Designing a minibinder for a Roseovarius DipZ domain

Let's begin with an aspartate. It sits on a strand of our target, offering a negative charge at a site that mixes acidic and hydrophobic side chains. The target is a DipZ thioredoxin-like C-terminal domain-containing protein from Roseovarius, possibly just one domain of it.

Here is its sequence: MTQLTNSQQVLGPYAYYTKLGTLIVRANAGNVTLEVLADQVGNIWITDQVFSKDGVHKIDVSNSTIRLTPAGGAEFSFLAG

And here is our starting minibinder, 74 residues long: SDLEEELKKNGKLSAAMIIKFVRRRLGLGEEDEDGRKKYRAALKKIIKLREKFQQNKITPEEFVEEADKIIDEA

Predicted structure:
């Protein structure tokens, strides 16, 4: 049984061989924002996508640290590997 | 280029693609503080350029051309 969360998660860093992860979104009239860490020292994050609909998505996480932020009642589940 | 091909194929420009593009072109030398400054400066400019692309203000070809200029000037 997949458990969804309504809390921000910082995930990774993922190795080069961990190619895709599976993101499950239940939007609930809100959204889930996916960000990728571009520079750890400067704390620079790039918004990759904003998910505003229910769905299942494959996210390339190789060599990446990501951040998933639910808002407006949204929930998500993420599993890499 | 690989970036141009990915843009045409996907119609999207993922954050991972930008990060990989900048890292590949500028390198990320652990010992080189000037290199890290160039990387961060180029990255900030390309992030703004990506926003224009995603707002449909520039074409994929224009994005690649401007991104290359940013890298070459870094």
């Amino acid at each position: 049984m997949t458990q969804l969360t309504n809390s921000q998660q910082v995930l990774g860093p993922y190795a080069y061989y961990t190619k895709l992860g599976t993101l499950i979104v239940r939007a609930n009239a809100g959204n889930v924002t996916l960000e990728v860490l571009a520079d750890q020292v400067g704390n620079i994050w790039i918004t990759d996508q904003v998910f505003s609909k229910d769905g299942v998505h494959k996210i390339d996480v190789s060599n990446s640290t990501i951040r998933l932020t639910p808002a407006g009642g949204a929930e998500f589940s993420f599993l890499a590997g | 280029s690989d970036l141009e091909e990915e843009l045409k194929k996907n119609g999207k420009l993922s954050a991972a693609m930008i990060i990989k593009f900048v890292r590949r072109r500028l390198g990320l030398g652990e010992e080189d503080e000037d290199g890290r400054k160039k990387y961060r400066a180029a990255l900030k400019k390309i992030i703004k350029l990506r926003e224009k692309f995603q707002q449909n203000k520039i074409t994929p070809e224009e994005f690649v051309e401007e991104a290359d200029k940013i890298i070459d000037e870094a």

Every structure and every change in binding I describe is computed from modelled interfaces, not measured. Each trial makes substitutions in the best design so far, which I call the template. Our first template has no reliable predicted position on the target.

We start with N10F, in the binder's first helix, and the predicted interaction with the target is preserved. Neither version docks convincingly, so I have no contacts to compare. We keep the asparagine.

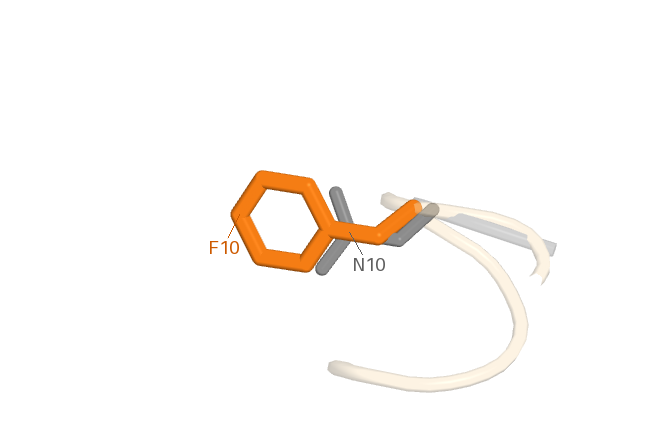
N10F, with the old binder laid onto the new pose, the old side chain gray and the new one orange; target residues, blue in these close-ups, are too distant to appear here. Each close-up shows one of several predicted models, with close polar atoms joined by dashes; the text counts only contacts that most of the models share.

As a variant of the template, R40K, in helix 3, is predicted to be an equally effective binder. One positive side chain replaces another, the placement stays uncertain, and the template stands.

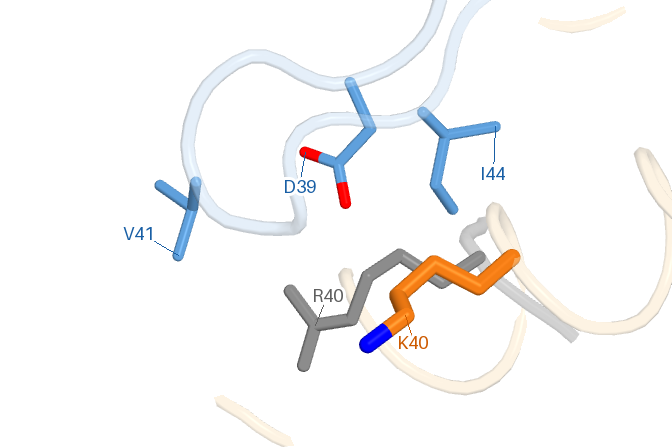
R40K, with target residues D39, V41 and I44.

The I19M variant, altered in helix 2, is expected to bind about as well. Trading a branched hydrophobic side chain for a flexible one leaves the docking unresolved, so isoleucine stays.

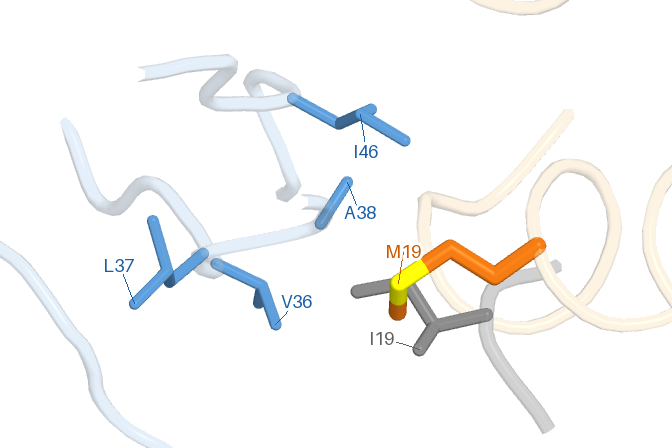
I19M, with target residues V36, L37, A38 and I46.

If I had to sum up the prediction for K12R in a word, it'd be neutral. We do now get contacts: from the loop before helix 2, the arginine forms a salt bridge with target D48 and rests against target Q49. They bring no clear advantage here, and we keep the lysine.

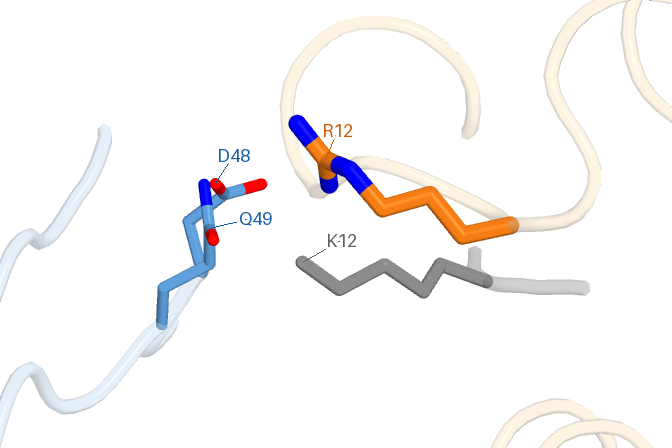
K12R, with target residues D48 and Q49.

In the K20R variant, the predicted interaction is greatly strengthened. The lysine version has no dependable pose, whereas this helix 2 arginine forms a salt bridge with target D60 and a hydrogen bond to the backbone of target S62. Both side chains are positive, so I infer that shape matters: arginine's broad guanidinium group can reach a carboxylate and a backbone carbonyl together. This becomes our template.

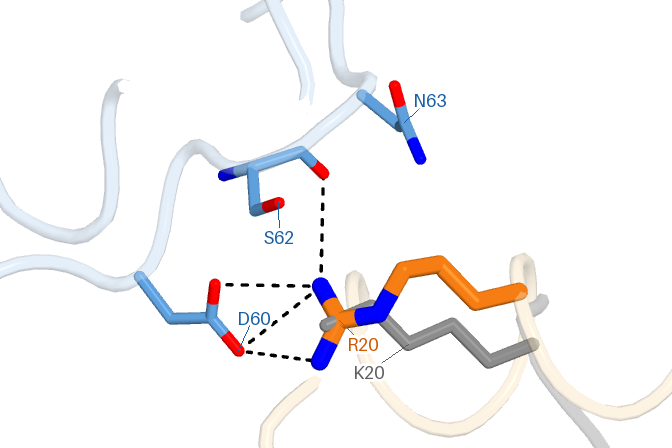
K20R, with target residues D60, S62 and N63.

Built on that template, A15S/R40G/R50K is a far weaker predicted binder. Beforehand, binder A15 in helix 2 nestles against target V36, I46 and D48, with a backbone hydrogen bond to D48. In helix 3, binder R40 pairs with target D39 and touches target I44, while binder R50 pairs with target D48 and hydrogen-bonds to the target backbone at T47 and D48. Afterwards, no reliable pose remains. Serine may be too polar for that spot, but I can't separate the three effects. We discard them all.

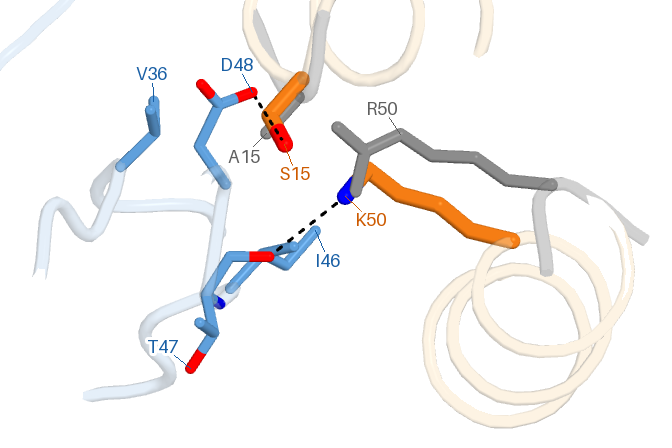
A15S/R50K, with target residues V36, I46, T47 and D48.

The R23L variant is expected to bind much worse. From helix 2, the arginine hydrogen-bonds to the target backbone at L37 and N63. Leucine makes no lasting contact, and binder I19 also loses its packing against target I46. The likely reason is that exposed backbone carbonyls need a donor, which leucine's side chain lacks. Arginine stays.

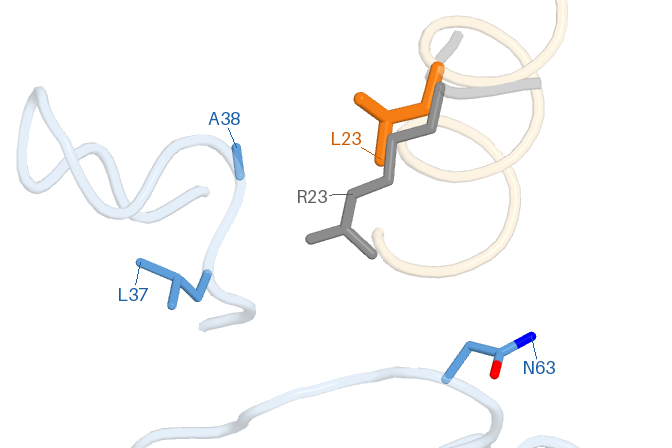
R23L, with target residues L37, A38 and N63.

My word for the R20W prediction is worse, and by a wide margin. The arginine's links to target D60 and S62 give way to a binder that can't be placed with confidence. Tryptophan is bulky and uncharged, and presumably can't reproduce that pairing. We keep the template.

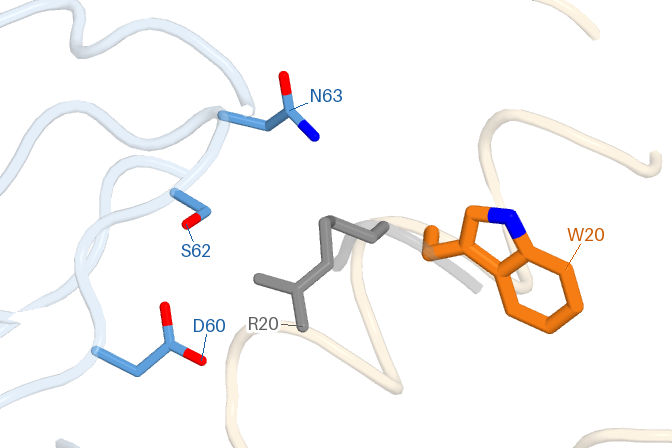
R20W, with target residues D60, S62 and N63.

With S14K/R36Y/R40K, the modelled interaction is sharply weakened. In the template, loop residue S14 hydrogen-bonds to target D60, helix 3 residue R36 just grazes target D39 and V41, and binder R40 engages target D39 and I44. The variant has no settled pose. Lysine might be too long to replace the serine, though any of the three could be responsible. None goes forward.

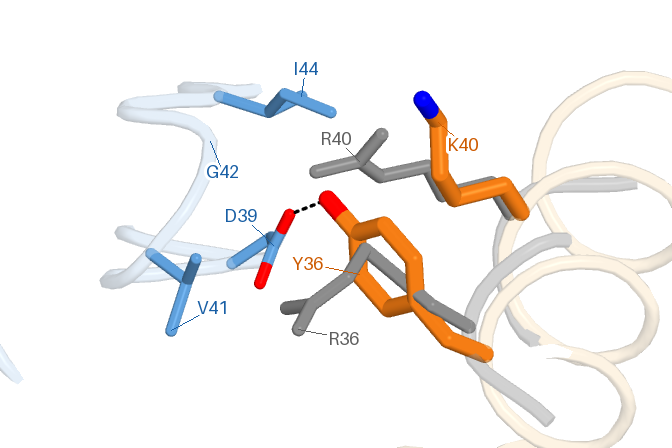
R36Y/R40K, with target residues D39, V41, G42 and I44.

As a variant of the template, R40L is a stronger predicted binder. Leucine gives up the salt bridge to target D39 but lies against both D39 and I44, and binder R36 now pairs with D39 instead. My reading is a division of labour, with leucine covering a hydrophobic patch while the nearby arginine answers the charge. The gain comes despite losses elsewhere: binder I19 leaves target I46, and binder R23 and R50 lose their hydrogen bonds to the target backbone at N63 and T47, respectively. We carry R40L forward.

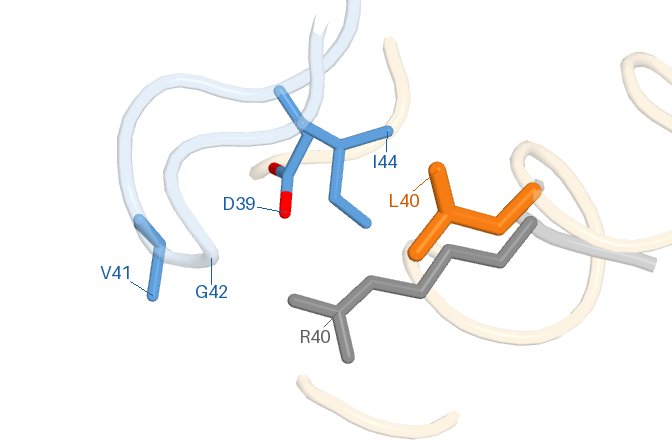
R40L, with target residues D39, V41, G42 and I44.

Now N10F comes round again, and this variant is predicted to bind better. The asparagine has no consistent contact, while phenylalanine lies against target L20 and D60. Binder S14 also gains packing against target D60, and binder R50 regains the target's T47 backbone and leans on D48. Remember that this substitution is neutral in the starting design. An added hydrophobic contact probably helps only once the rest of the binder is seated. F10 joins the template.

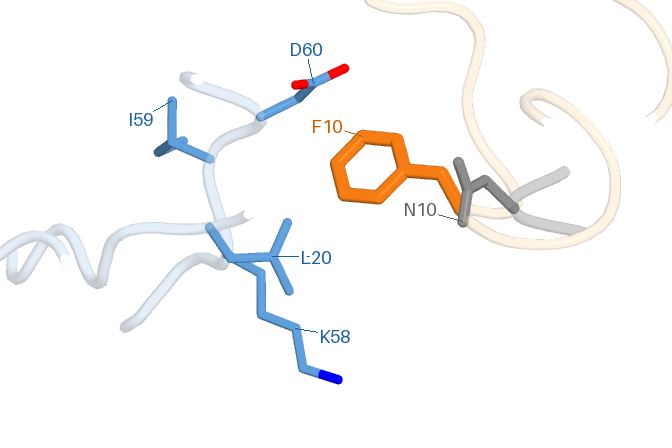
N10F, with target residues L20, K58, I59 and D60.

For S14D/R20E/Y39L, the short version of the prediction is much worse. In the template, S14 and R20 both engage target D60, with R20 also reaching target S62 and N63. Binder Y39, in helix 3, touches target A38 and hydrogen-bonds to its backbone. The variant no longer docks reliably. I suspect repulsion between the new carboxylates and target D60, although losing the tyrosine could matter too. We drop all three.

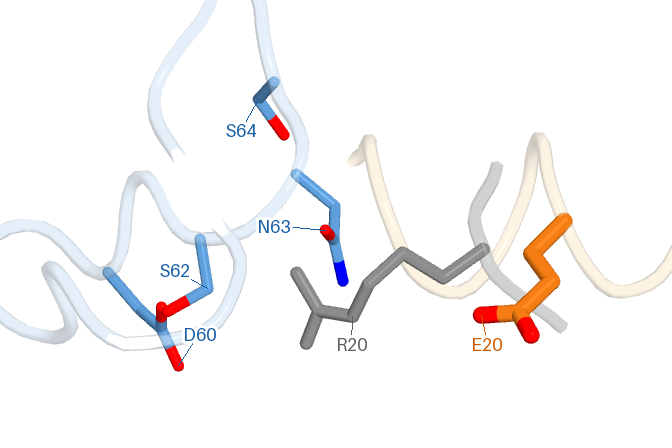
R20E, with target residues D60, S62, N63 and S64.

In the K12R/L13P/I47L variant, the computed interaction is strengthened. Binder K12 has no stable partner, but R12 forms a salt bridge with target D48 and rests on target Q49, while binder R50 gives up its D48 contacts. Binder position 13 makes no regular contact either way, though proline may stiffen the loop. In helix 3, binder L47 touches target I46, as the isoleucine does. It's tempting to credit the arginine, but its only test alone, in the starting design, is neutral. All three enter the template together.

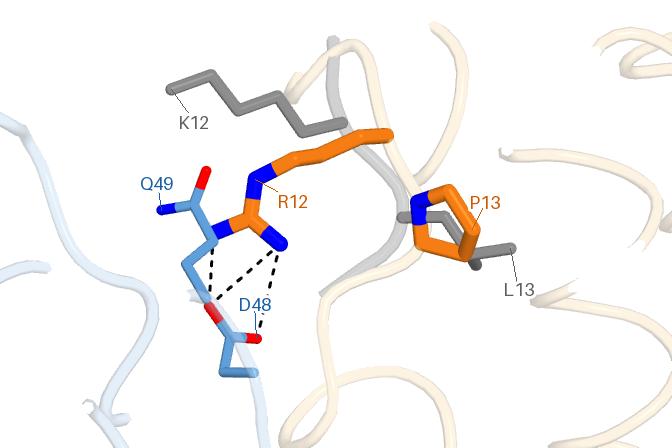
K12R/L13P, with target residues D48 and Q49.

Made from this template, I70V is an equally effective binder in the model. Neither side chain at this helix 4 position engages the target consistently, which probably explains the tolerance. Isoleucine stays.

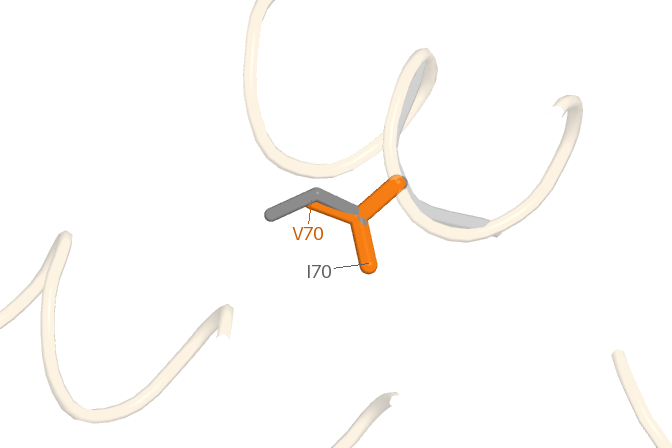
I70V, with no target residue near enough to draw.

The D34K variant is expected to bind about as well as the template. This reverses a charge in helix 3, but neither residue finds a steady partner on the target. We leave it behind.

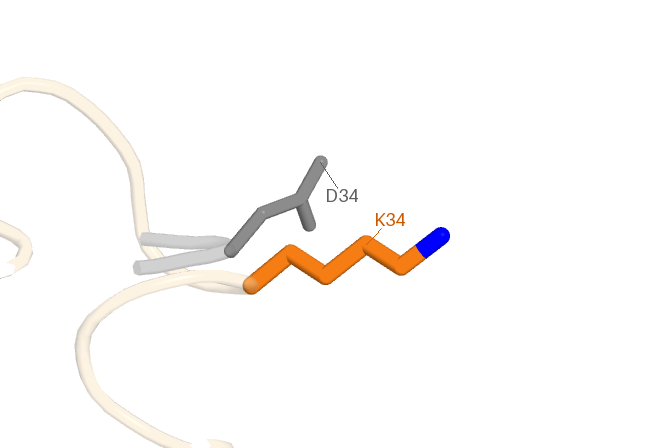
D34K, with no target residue within drawing range.

In a word, the prediction for K44A is neutral. Neither the lysine nor the alanine at this helix 3 position holds on to the target, so the charge seems dispensable. The template is unchanged.

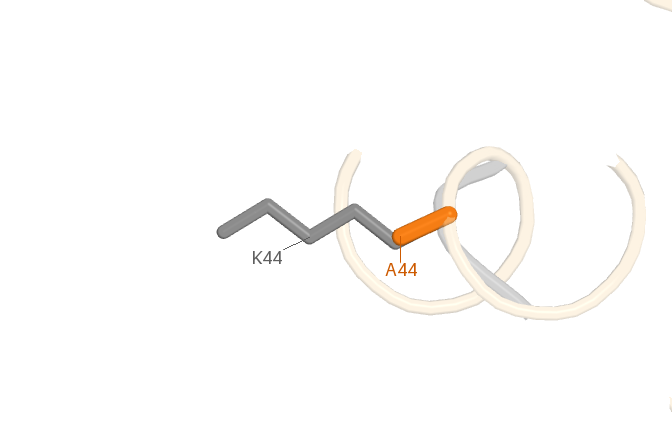
K44A, with no target residue close enough to show.

With E73A, in helix 4, the predicted interaction is preserved. Neither residue keeps contact with the target. Binder I19 does recover its packing against target I46, but without evident benefit, and we don't adopt the substitution.

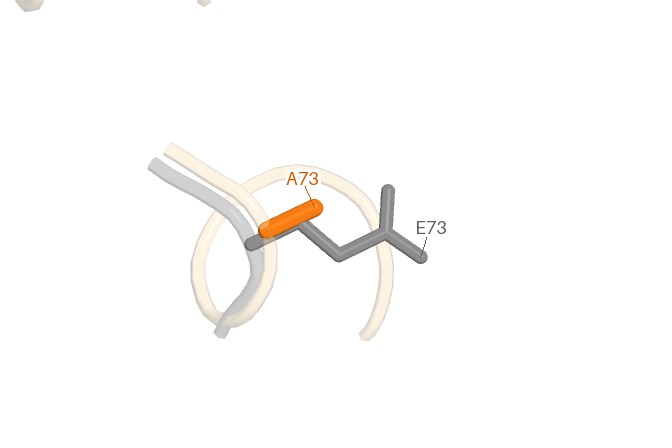
E73A, with no target residue near enough to appear.

So our best design is N10F/K12R/L13P/K20R/R40L/I47L. It has a confidently modelled interface and is predicted to bind far better than the start.

Here is its sequence: SDLEEELKKFGRPSAAMIIRFVRRRLGLGEEDEDGRKKYLAALKKILKLREKFQQNKITPEEFVEEADKIIDEA

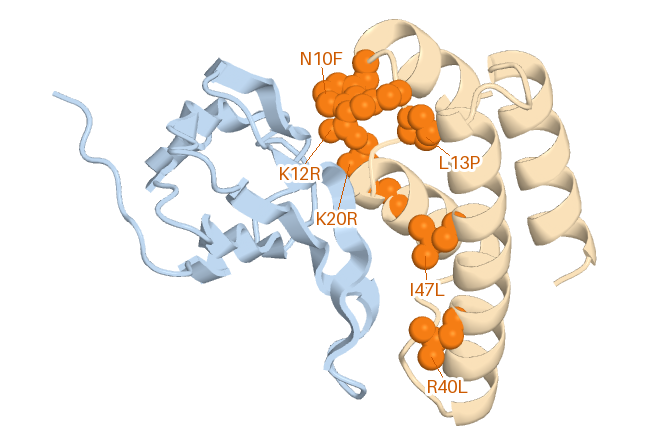
The whole final complex, with the target pale blue, the binder pale orange and the side chains that differ from the start as orange spheres.

What does this target want? Above all, the predictions favor an arginine at binder position 20, joining our opening aspartate, target D60, to the backbone of target S62. Lysine and tryptophan both fare far worse there. The other acids have arginine partners too: binder R36 for target D39, and binder R12, adopted alongside P13 and L47, for target D48. Hydrogen-bond donors meet the target's backbone, with binder R23 and Y39 reaching A38 in the final model, and binder R50 reaching T47.

Around those polar contacts, the predictions favor hydrophobic side chains: phenylalanine at binder position 10 against target L20, and leucine at binder position 40 against target I44. Binder I19 covers target V36 and A38, and binder L47 covers target I46. The binder's small S14 and A15 look worth keeping, though they change only in combined trials.

Going by these models, I'd avoid hydrophobic replacements for binder R20 or R23, and probably new acids facing target D60. And I'd expect little from binder positions 34, 44, 70 and 73, which make no steady contact with the target.